Researcher: How does a nanobody grip a surface where a few hydrophobic side chains lie among acids, amides and bases that water already solvates well? That is the problem at this site of helices and loops on an archaeal polymerase nucleotidyl transferase domain-containing protein.

The target sequence is: MRVLDEWVERAKMIEGWRGWSRKIADAAADVLGDDVEVYVFGSAPRGEAIAASDVDILIVKENVPSEKSNRTEIKLEIERKAGLPKTHPFEIHIVDREEAVTYINHIRESLIRVR

The starting nanobody is: QVQLVESGGGLVQAGDSLRLSCAASGRTFSGYPMGWFRQALGKEREFVAVINWNGGTTYYTDSVKGRFTISRDNAKNTVYLQMNSLKPEDTAVYYCARVRAFLYSDGNYNELADYWGQGTQVTVSS

Predicted structure:
């Protein structure tokens, strides 16, 4: 059944989040430049993820464009370069350094630095 | 600060080749994507080509595919645009720019560029 297969693939990607986050981080550097910082947070690194969970990726880059459409284009390019399928559990957040401080303060949990 | 200086423009005949150079200052060049743009008289500046930080991936606007080649030499802090089979419609001021992202599309590169060169004139006579 197509819906069941989708949940199985999603769960496999969540279980393999470490390998995928590395691919995402490498893609982020290729797209944004080698000074990008990448972090993972949420239920997957806490060992609490289920098939419906997201794996949150925070990508921090100085001088990130402010326009939402530009950030969406950058996100899509990172997903393509990382080899992610159209549907996947990774929630990619692209922020500048000032936004990152605010974001981290609201997360209130440990971040795992990938890059 | 990042400074970009283009050179190599000139007057050539249709069918000729020309190589543009863009000398950049500072380490921030080698870690960033770079692009070439052009602005014809009376037109908006348009994207021509982009190259990722290490030179491994390139993307071109359709009108120059197969004729133009972007390359970079990070040891020399220089970006190049090799322009072959030049046409009168290639006549423009050519600008080098540092861009904040490499995209596999014509994208919004004018909005993604954060440093621009002064430009070099390329004129292709028929």
């Amino acid at each position: 059944m197509r819906v069941l297969d989708e949940w199985v693939e999603r769960a496999k990607m969540i279980e393999g989040w470490r390998g995928w986050s590395r691919k995402i981080a490498d893609a982020a550097a290729d797209v944004l430049g080698d000074d990008v910082e990448v972090y993972v947070f949420g239920s997957a690194p806490r060992g609490e993820a289920i098939a419906a969970s997201d794996v949150d990726i925070l990508i921090v880059k100085e001088n990130v464009p402010s326009e939402k459409s530009n950030r969406t284009e950058i996100k899509l390019e990172i997903e393509r370069k990382a080899g992610l399928p159209k549907t996947h559990p990774f929630e990619i957040h692209i922020v500048d350094r000032e936004e990152a401080v605010t974001y981290i303060n609201h997360i209130r949990e440990s971040l795992i630095r990938v890059r | 600060q990042v400074q970009l200086v283009e050179s190599g423009g000139g007057l050539v005949q249709a069918g000729d080749s020309l190589r543009l150079s863009c000398a950049a200052s500072g380490r921030t060049f080698s870690g960033y994507p770079m692009g070439w743009f052009r602005q014809a008289l009376g037109k908006e500046r348009e994207f021509v080509a982009v190259i990722n930080w290490n030179g491994g991936t390139t993307y071109y606007t359709d009108s120059v595919k197969g004729r133009f080649t972007i390359s970079r030499d990070n040891a020399k802090n220089t970006v190049y645009l090799q322009m072959n089979s030049l046409k009168p419609e290639d006549t423009a001021v050519y600008y080098c720019a540092r861009v904040r992202a490499f995209l596999y599309s014509d994208g919004n590169y004018n909005e993604l560029a954060d440093y621009w060169g002064q430009g070099t004139q390329v004129t292709v006579s028929s």

Modeller: Any binder has to repay the cost of displacing that water. Here the structures are computed, and so is every verdict on whether an edit helps, harms or leaves binding alone; nothing is measured. Each mutant is compared with the reference, the best design so far. Numbering runs sequentially along each chain, without an antibody scheme.

Researcher: The first mutant is L103W+G107R, both in the binder's CDR3. What do the original residues touch, and how does it fare?

Modeller: The starting nanobody has no reliable placement on the target, so I cannot assign it contacts. The mutant is disfavored by the calculation, and its placement is also uncertain. It adds a bulky ring and replaces a flexible glycine with a charged residue, but neither edit can be blamed separately.

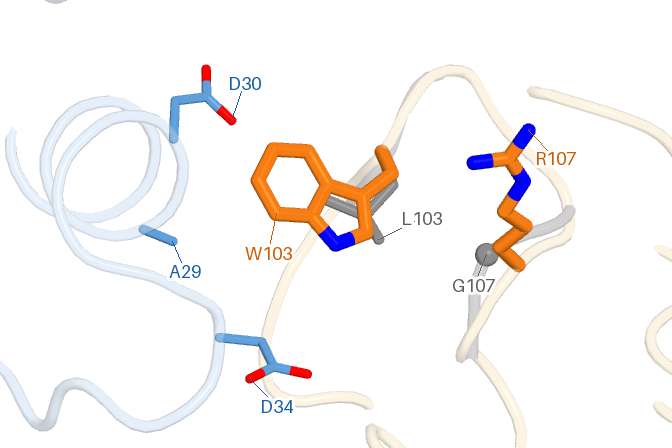
L103W+G107R near target A29, D30 and D34, with the old binder laid onto the new pose, old side chains in gray, new ones in orange and target residues in blue. Dashes in these pictures mark polar contacts in a single prediction; the discussion ignores those that don't recur across predictions.

Researcher: What about G31R+L112A, in CDR1 and CDR3 respectively?

Modeller: Neither original residue has a known partner. This mutant comes out behind in the prediction. It adds a positive charge and trims a hydrophobic side chain, but without a dependable pose, contacts cannot explain the result.

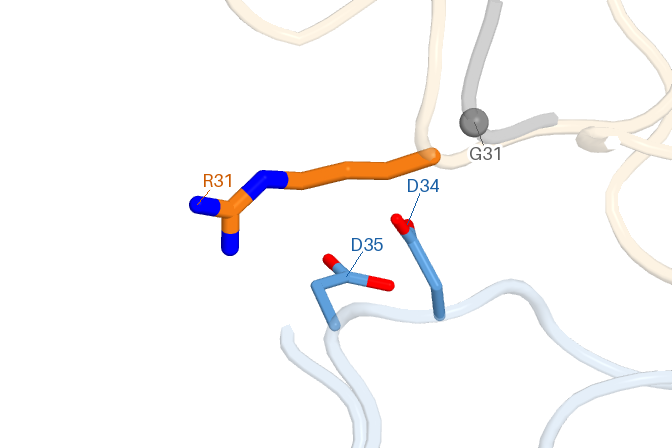
The G31R edit with target D34 and D35.

Researcher: And Y104W, which enlarges an aromatic ring in CDR3?

Modeller: The tyrosine's contacts are likewise undefined. Predicted affinity falls, and the tryptophan has no trustworthy position from which to infer a cause.

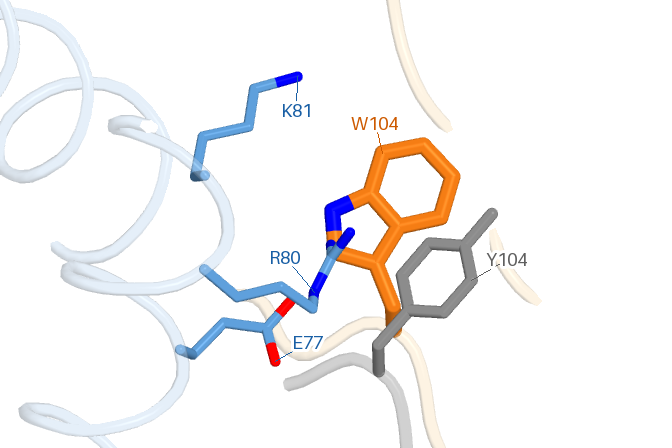
Y104W shown with target E77, R80 and K81.

Researcher: L103V puts a shorter side chain in place of that still unplaced CDR3 leucine. What happens?

Modeller: It is a poorer predicted binder, again with no settled pose. Valine has less reach and branches closer to the backbone, though I cannot tell whether either matters here.

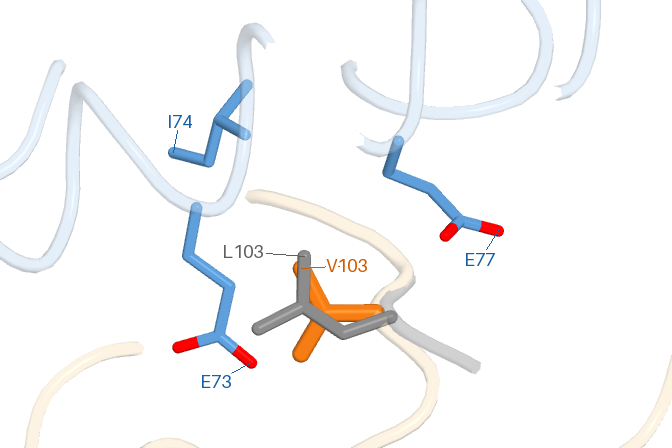
L103V shown with target E73, I74 and E77.

Researcher: How does L112F do, swapping the other CDR3 leucine for an aromatic residue?

Modeller: That leucine has no assignable contacts either. The mutant is inferior by the score, and its docking is too uncertain to suggest why. The starting nanobody remains the reference.

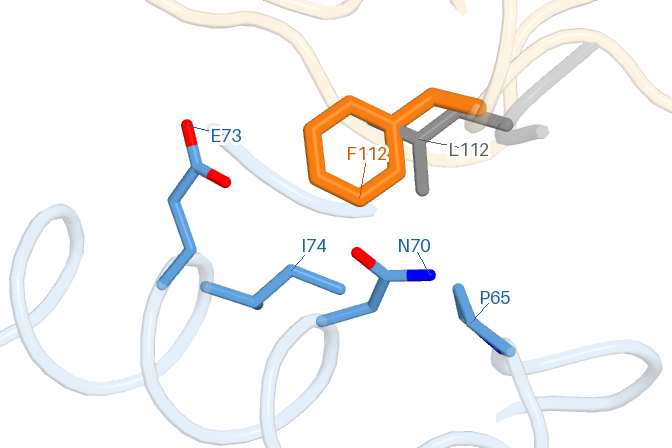
L112F with target P65, N70, E73 and I74.

Researcher: N108R replaces a short amide in CDR3, also without defined partners, with a long cation. What is the verdict?

Modeller: Predicted affinity rises sharply, and this mutant becomes the reference. The nanobody now has a credible pose, in which its R108 hydrogen bonds to target S69 and N70 and lies against target S69 and E73. Arginine probably suits this helix because it can reach several polar groups while bringing positive charge near a glutamate.

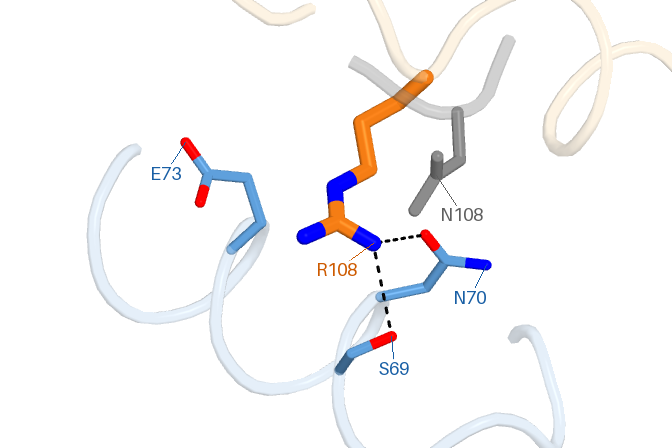
N108R with target S69, N70 and E73.

Researcher: With that arginine carried forward, what does F102Y do?

Modeller: In CDR3, F102 rests against target V31, and their backbones share a hydrogen bond. The mutant is strongly disfavored by the calculation and can no longer be placed reliably. Tyrosine adds only a hydroxyl, so I infer that the ring's surroundings offer too little room or no partner for that group.

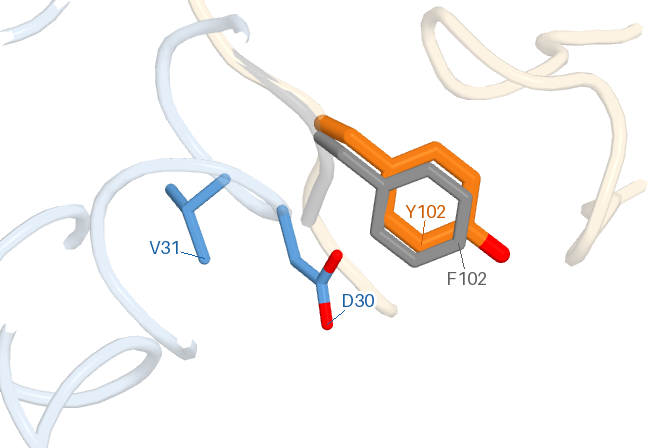
F102Y with target D30 and V31.

Researcher: What about A101V+L103I, on either side of that phenylalanine?

Modeller: Binder A101 touches target I74, while binder L103 lies along the target helix at E73, I74 and E77. The pair comes out far behind in the prediction, with no clear pose. Both edits introduce branching next to the backbone, which might crowd the helix or distort the loop, but their effects are not separable.

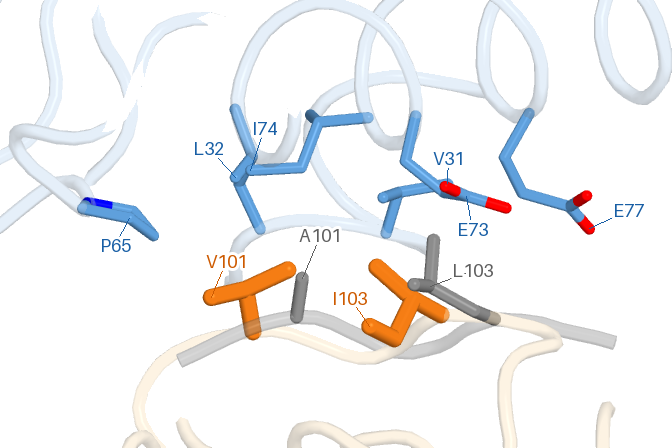
A101V+L103I among target V31, L32, P65, E73, I74 and E77.

Researcher: In CDR2, T57S removes a methyl group. How does that go?

Modeller: The threonine hydrogen bonds to target K81. The mutant is a better predicted binder, so T57S joins N108R in the reference. Serine makes the same hydrogen bond, which leaves the gain unexplained by contacts.

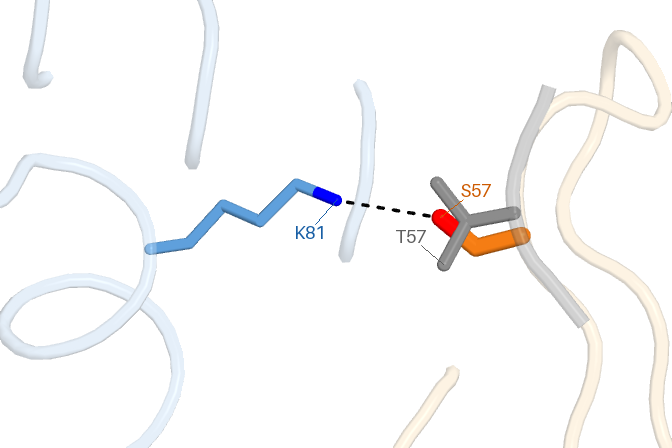
T57S with target K81.

Researcher: And P33S, in CDR1?

Modeller: Binder P33 only grazes target V31, L32 and G33. Predicted affinity falls steeply, and the pose becomes uncertain. With so little direct contact to lose, the likelier explanation is that proline's ring restrains the backbone and helps shape CDR1.

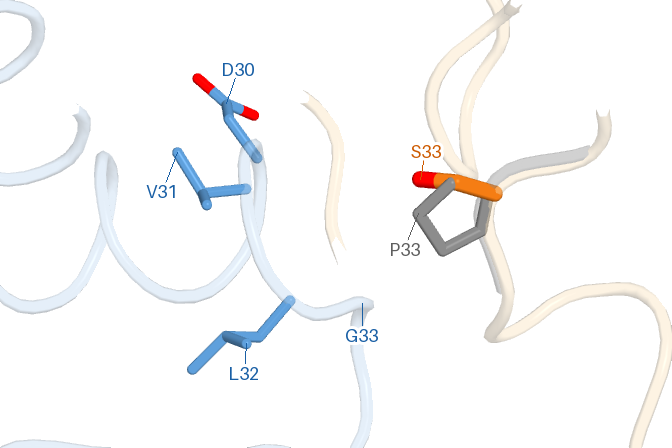
P33S laid onto the earlier design's pose, with target D30, V31, L32 and G33.

Researcher: L103D puts an acid into CDR3. What does the calculation say?

Modeller: The leucine sits against target E73, I74 and E77. This mutant is far inferior by the score and has no dependable placement. Aspartate would give up hydrophobic contact with the isoleucine and bring negative charge near both glutamates, so lost packing and repulsion are plausible causes.

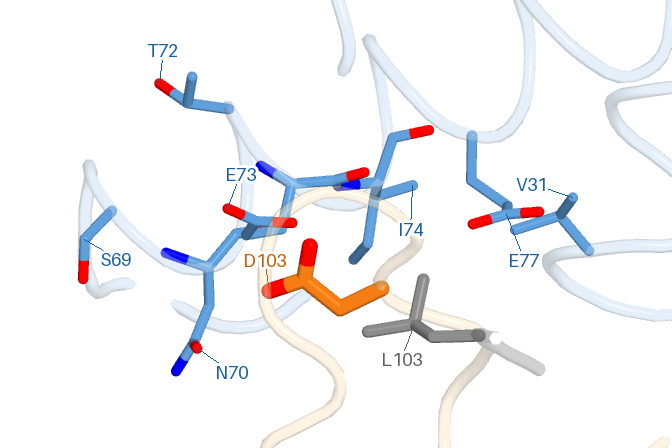
L103D laid onto the earlier design's pose, with target V31, S69, N70, T72, E73, I74 and E77.

Researcher: W53S+R100Y changes CDR2 and CDR3 together. How does it compare?

Modeller: Binder W53 lies against target G33 and D34, and binder R100 against target N63 and P65. The mutant is favored by the calculation, and both edits enter the reference.

Its S53 only brushes the tryptophan's former partners, while its Y100 covers target N63, V64 and P65. Elsewhere, the backbone of binder G31 trades a hydrogen bond with the backbone of target D34 for one with target K61. Binder L103 loses contact with target I74, and binder R108 stops packing against target S69. An uncharged side chain may suit the target's valine and proline better, but shedding the tryptophan could also help, so neither edit gets sole credit.

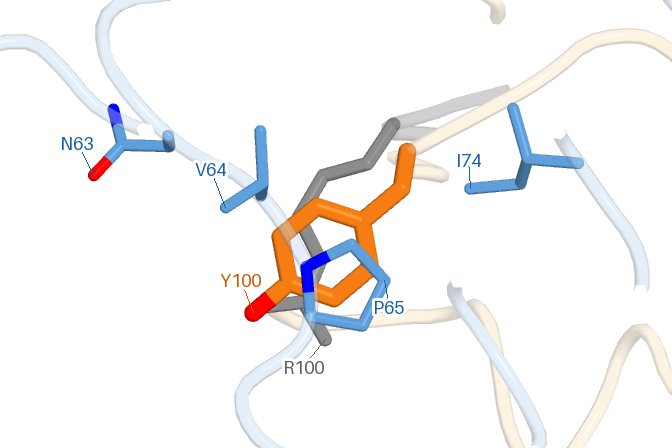
The R100Y edit with target N63, V64, P65 and I74.

Researcher: What does P33S do in this new background?

Modeller: Here the binder's proline lightly touches target V31 and L32. The mutant comes out behind in the prediction, though less severely than before. It keeps a pose, with serine just skimming target V31. Proline is preferred in both backgrounds despite scant contact, which fits a role in loop shape.

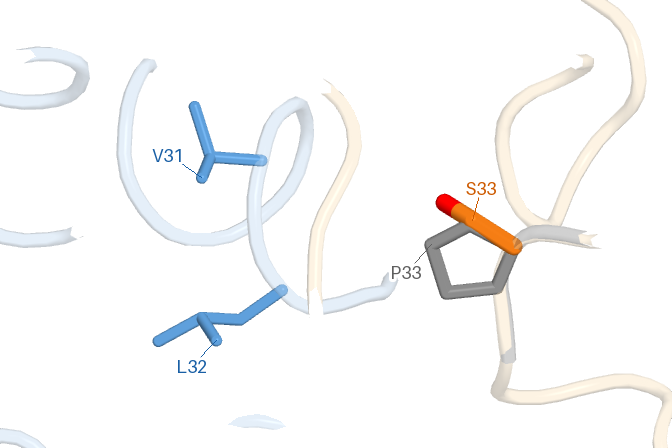
P33S with target V31 and L32.

Researcher: How about A101L, on its own in CDR3?

Modeller: The alanine's methyl group meets target I74. The leucine mutant is a much poorer predicted binder, and its position on the target is unresolved. The space probably accommodates only a small side chain, a reading also consistent with the earlier mutant containing A101V.

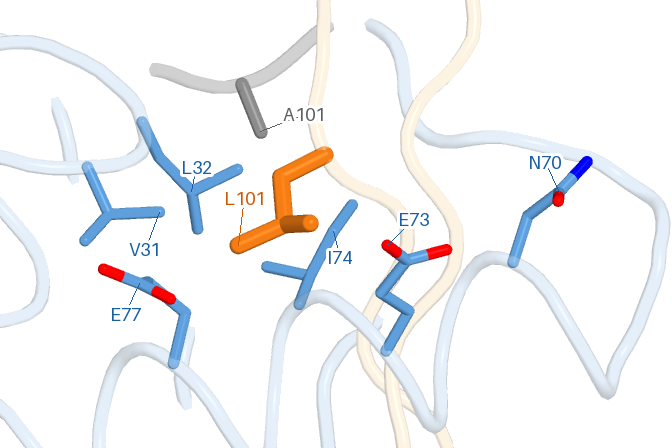
A101L laid onto the earlier design's pose, with target V31, L32, N70, E73, I74 and E77.

Researcher: Y32D exchanges a CDR1 ring for a carboxylate. What follows?

Modeller: Binder Y32 leans on target K61 and N63 and hydrogen bonds to that asparagine. Predicted affinity falls a long way. The aspartate does form a salt bridge with target K61, but it also sits near the like charge of target D35. The new ion pair apparently cannot make up for that repulsion and the loss of the tyrosine's contacts.

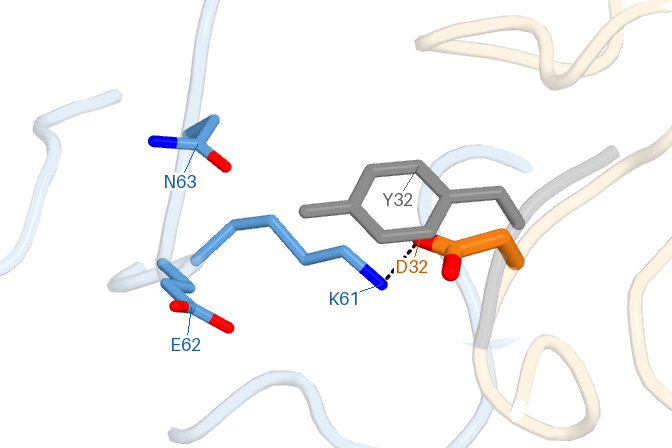
Y32D with target K61, E62 and N63.

Researcher: What happens with Y100L, going from aromatic to aliphatic in CDR3?

Modeller: The tyrosine spans target N63, V64 and P65. This mutant comes out ahead in the prediction and becomes the reference. Leucine keeps those partners, and packing is gained elsewhere: binder F102 with target V31, binder L103 with target I74, and binder R108 with target S69. The smaller side chain may let the rest of CDR3 settle closer.

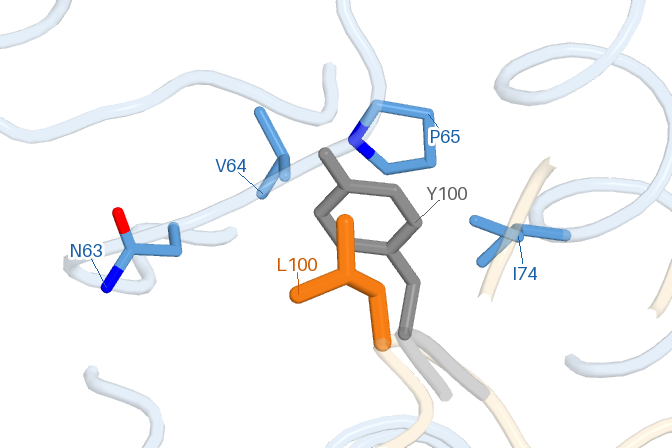
Y100L with target N63, V64, P65 and I74.

Researcher: And L103Y, further along the same loop?

Modeller: The leucine contacts target E73, I74 and E77. The mutant is disfavored by the calculation, so leucine stays. Tyrosine retains those contacts and also reaches target V31. Binder N52 and Y104 gain hydrogen bonds to target D30, and the backbone of binder Y104 gains one to target E77.

However, binder R108 loses its packing with target S69, binder E111 its hydrogen bond to target N70, and binder L112 its contact with target P65. The larger ring may shift CDR3, gaining contacts on one side at the expense of more useful ones on the other.

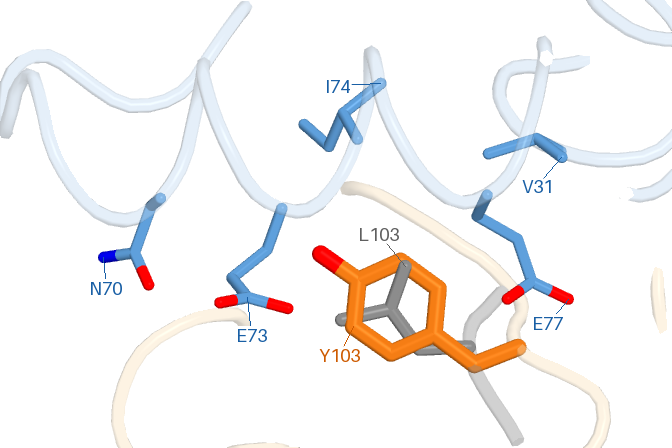
L103Y with target V31, N70, E73, I74 and E77.

Researcher: Which design is best overall?

Modeller: The one carrying W53S+T57S+R100L+N108R, with position 100 reaching leucine by way of tyrosine. It is a far better predicted binder than the start, and its interface is modelled with confidence.

Its sequence is: QVQLVESGGGLVQAGDSLRLSCAASGRTFSGYPMGWFRQALGKEREFVAVINSNGGSTYYTDSVKGRFTISRDNAKNTVYLQMNSLKPEDTAVYYCARVLAFLYSDGRYNELADYWGQGTQVTVSS

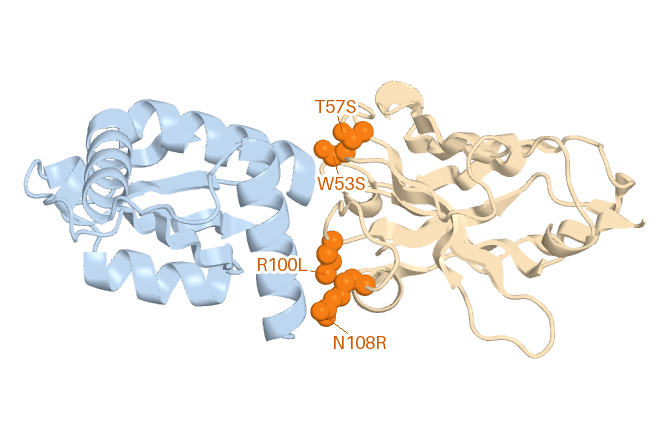
The whole final complex, with the target in pale blue, the binder in pale orange and side chains that differ from the start as orange spheres.

Researcher: So what does this target want from a binder?

Modeller: The predictions favor a closely fitted hydrophobic stretch of CDR3 with polar contacts around it. Binder L100 covers the target loop from N63 to P65, and the small A101 of the binder meets target I74. Binder F102 engages target V31 through both packing and a backbone hydrogen bond, while binder L103 lies along target E73, I74 and E77.

Arginine at binder position 108 gives the largest predicted gain. In the final model it hydrogen bonds to target S69 and N70 and forms a salt bridge with target E73. Nearby, binder E111 hydrogen bonds to target N70, and binder L112 rests on target P65 and N70.

In CDR1, the calculation prefers tyrosine at 32, against target K61 and N63, and proline at 33, probably for shape. The backbone of binder G31 also bonds to target K61. In CDR2, N52 and S53 hydrogen bond to the backbones of target D30 and D34 respectively, and serine is favored over threonine at 57 for no evident reason.

The predictions argue against enlarging binder A101, adding a hydroxyl to its F102, or placing an acid at its positions 32 or 103, where target carboxylates lie close. No mutant replacing binder L103 is favored, even one that gains hydrogen bonds, so new contacts need weighing against those they displace.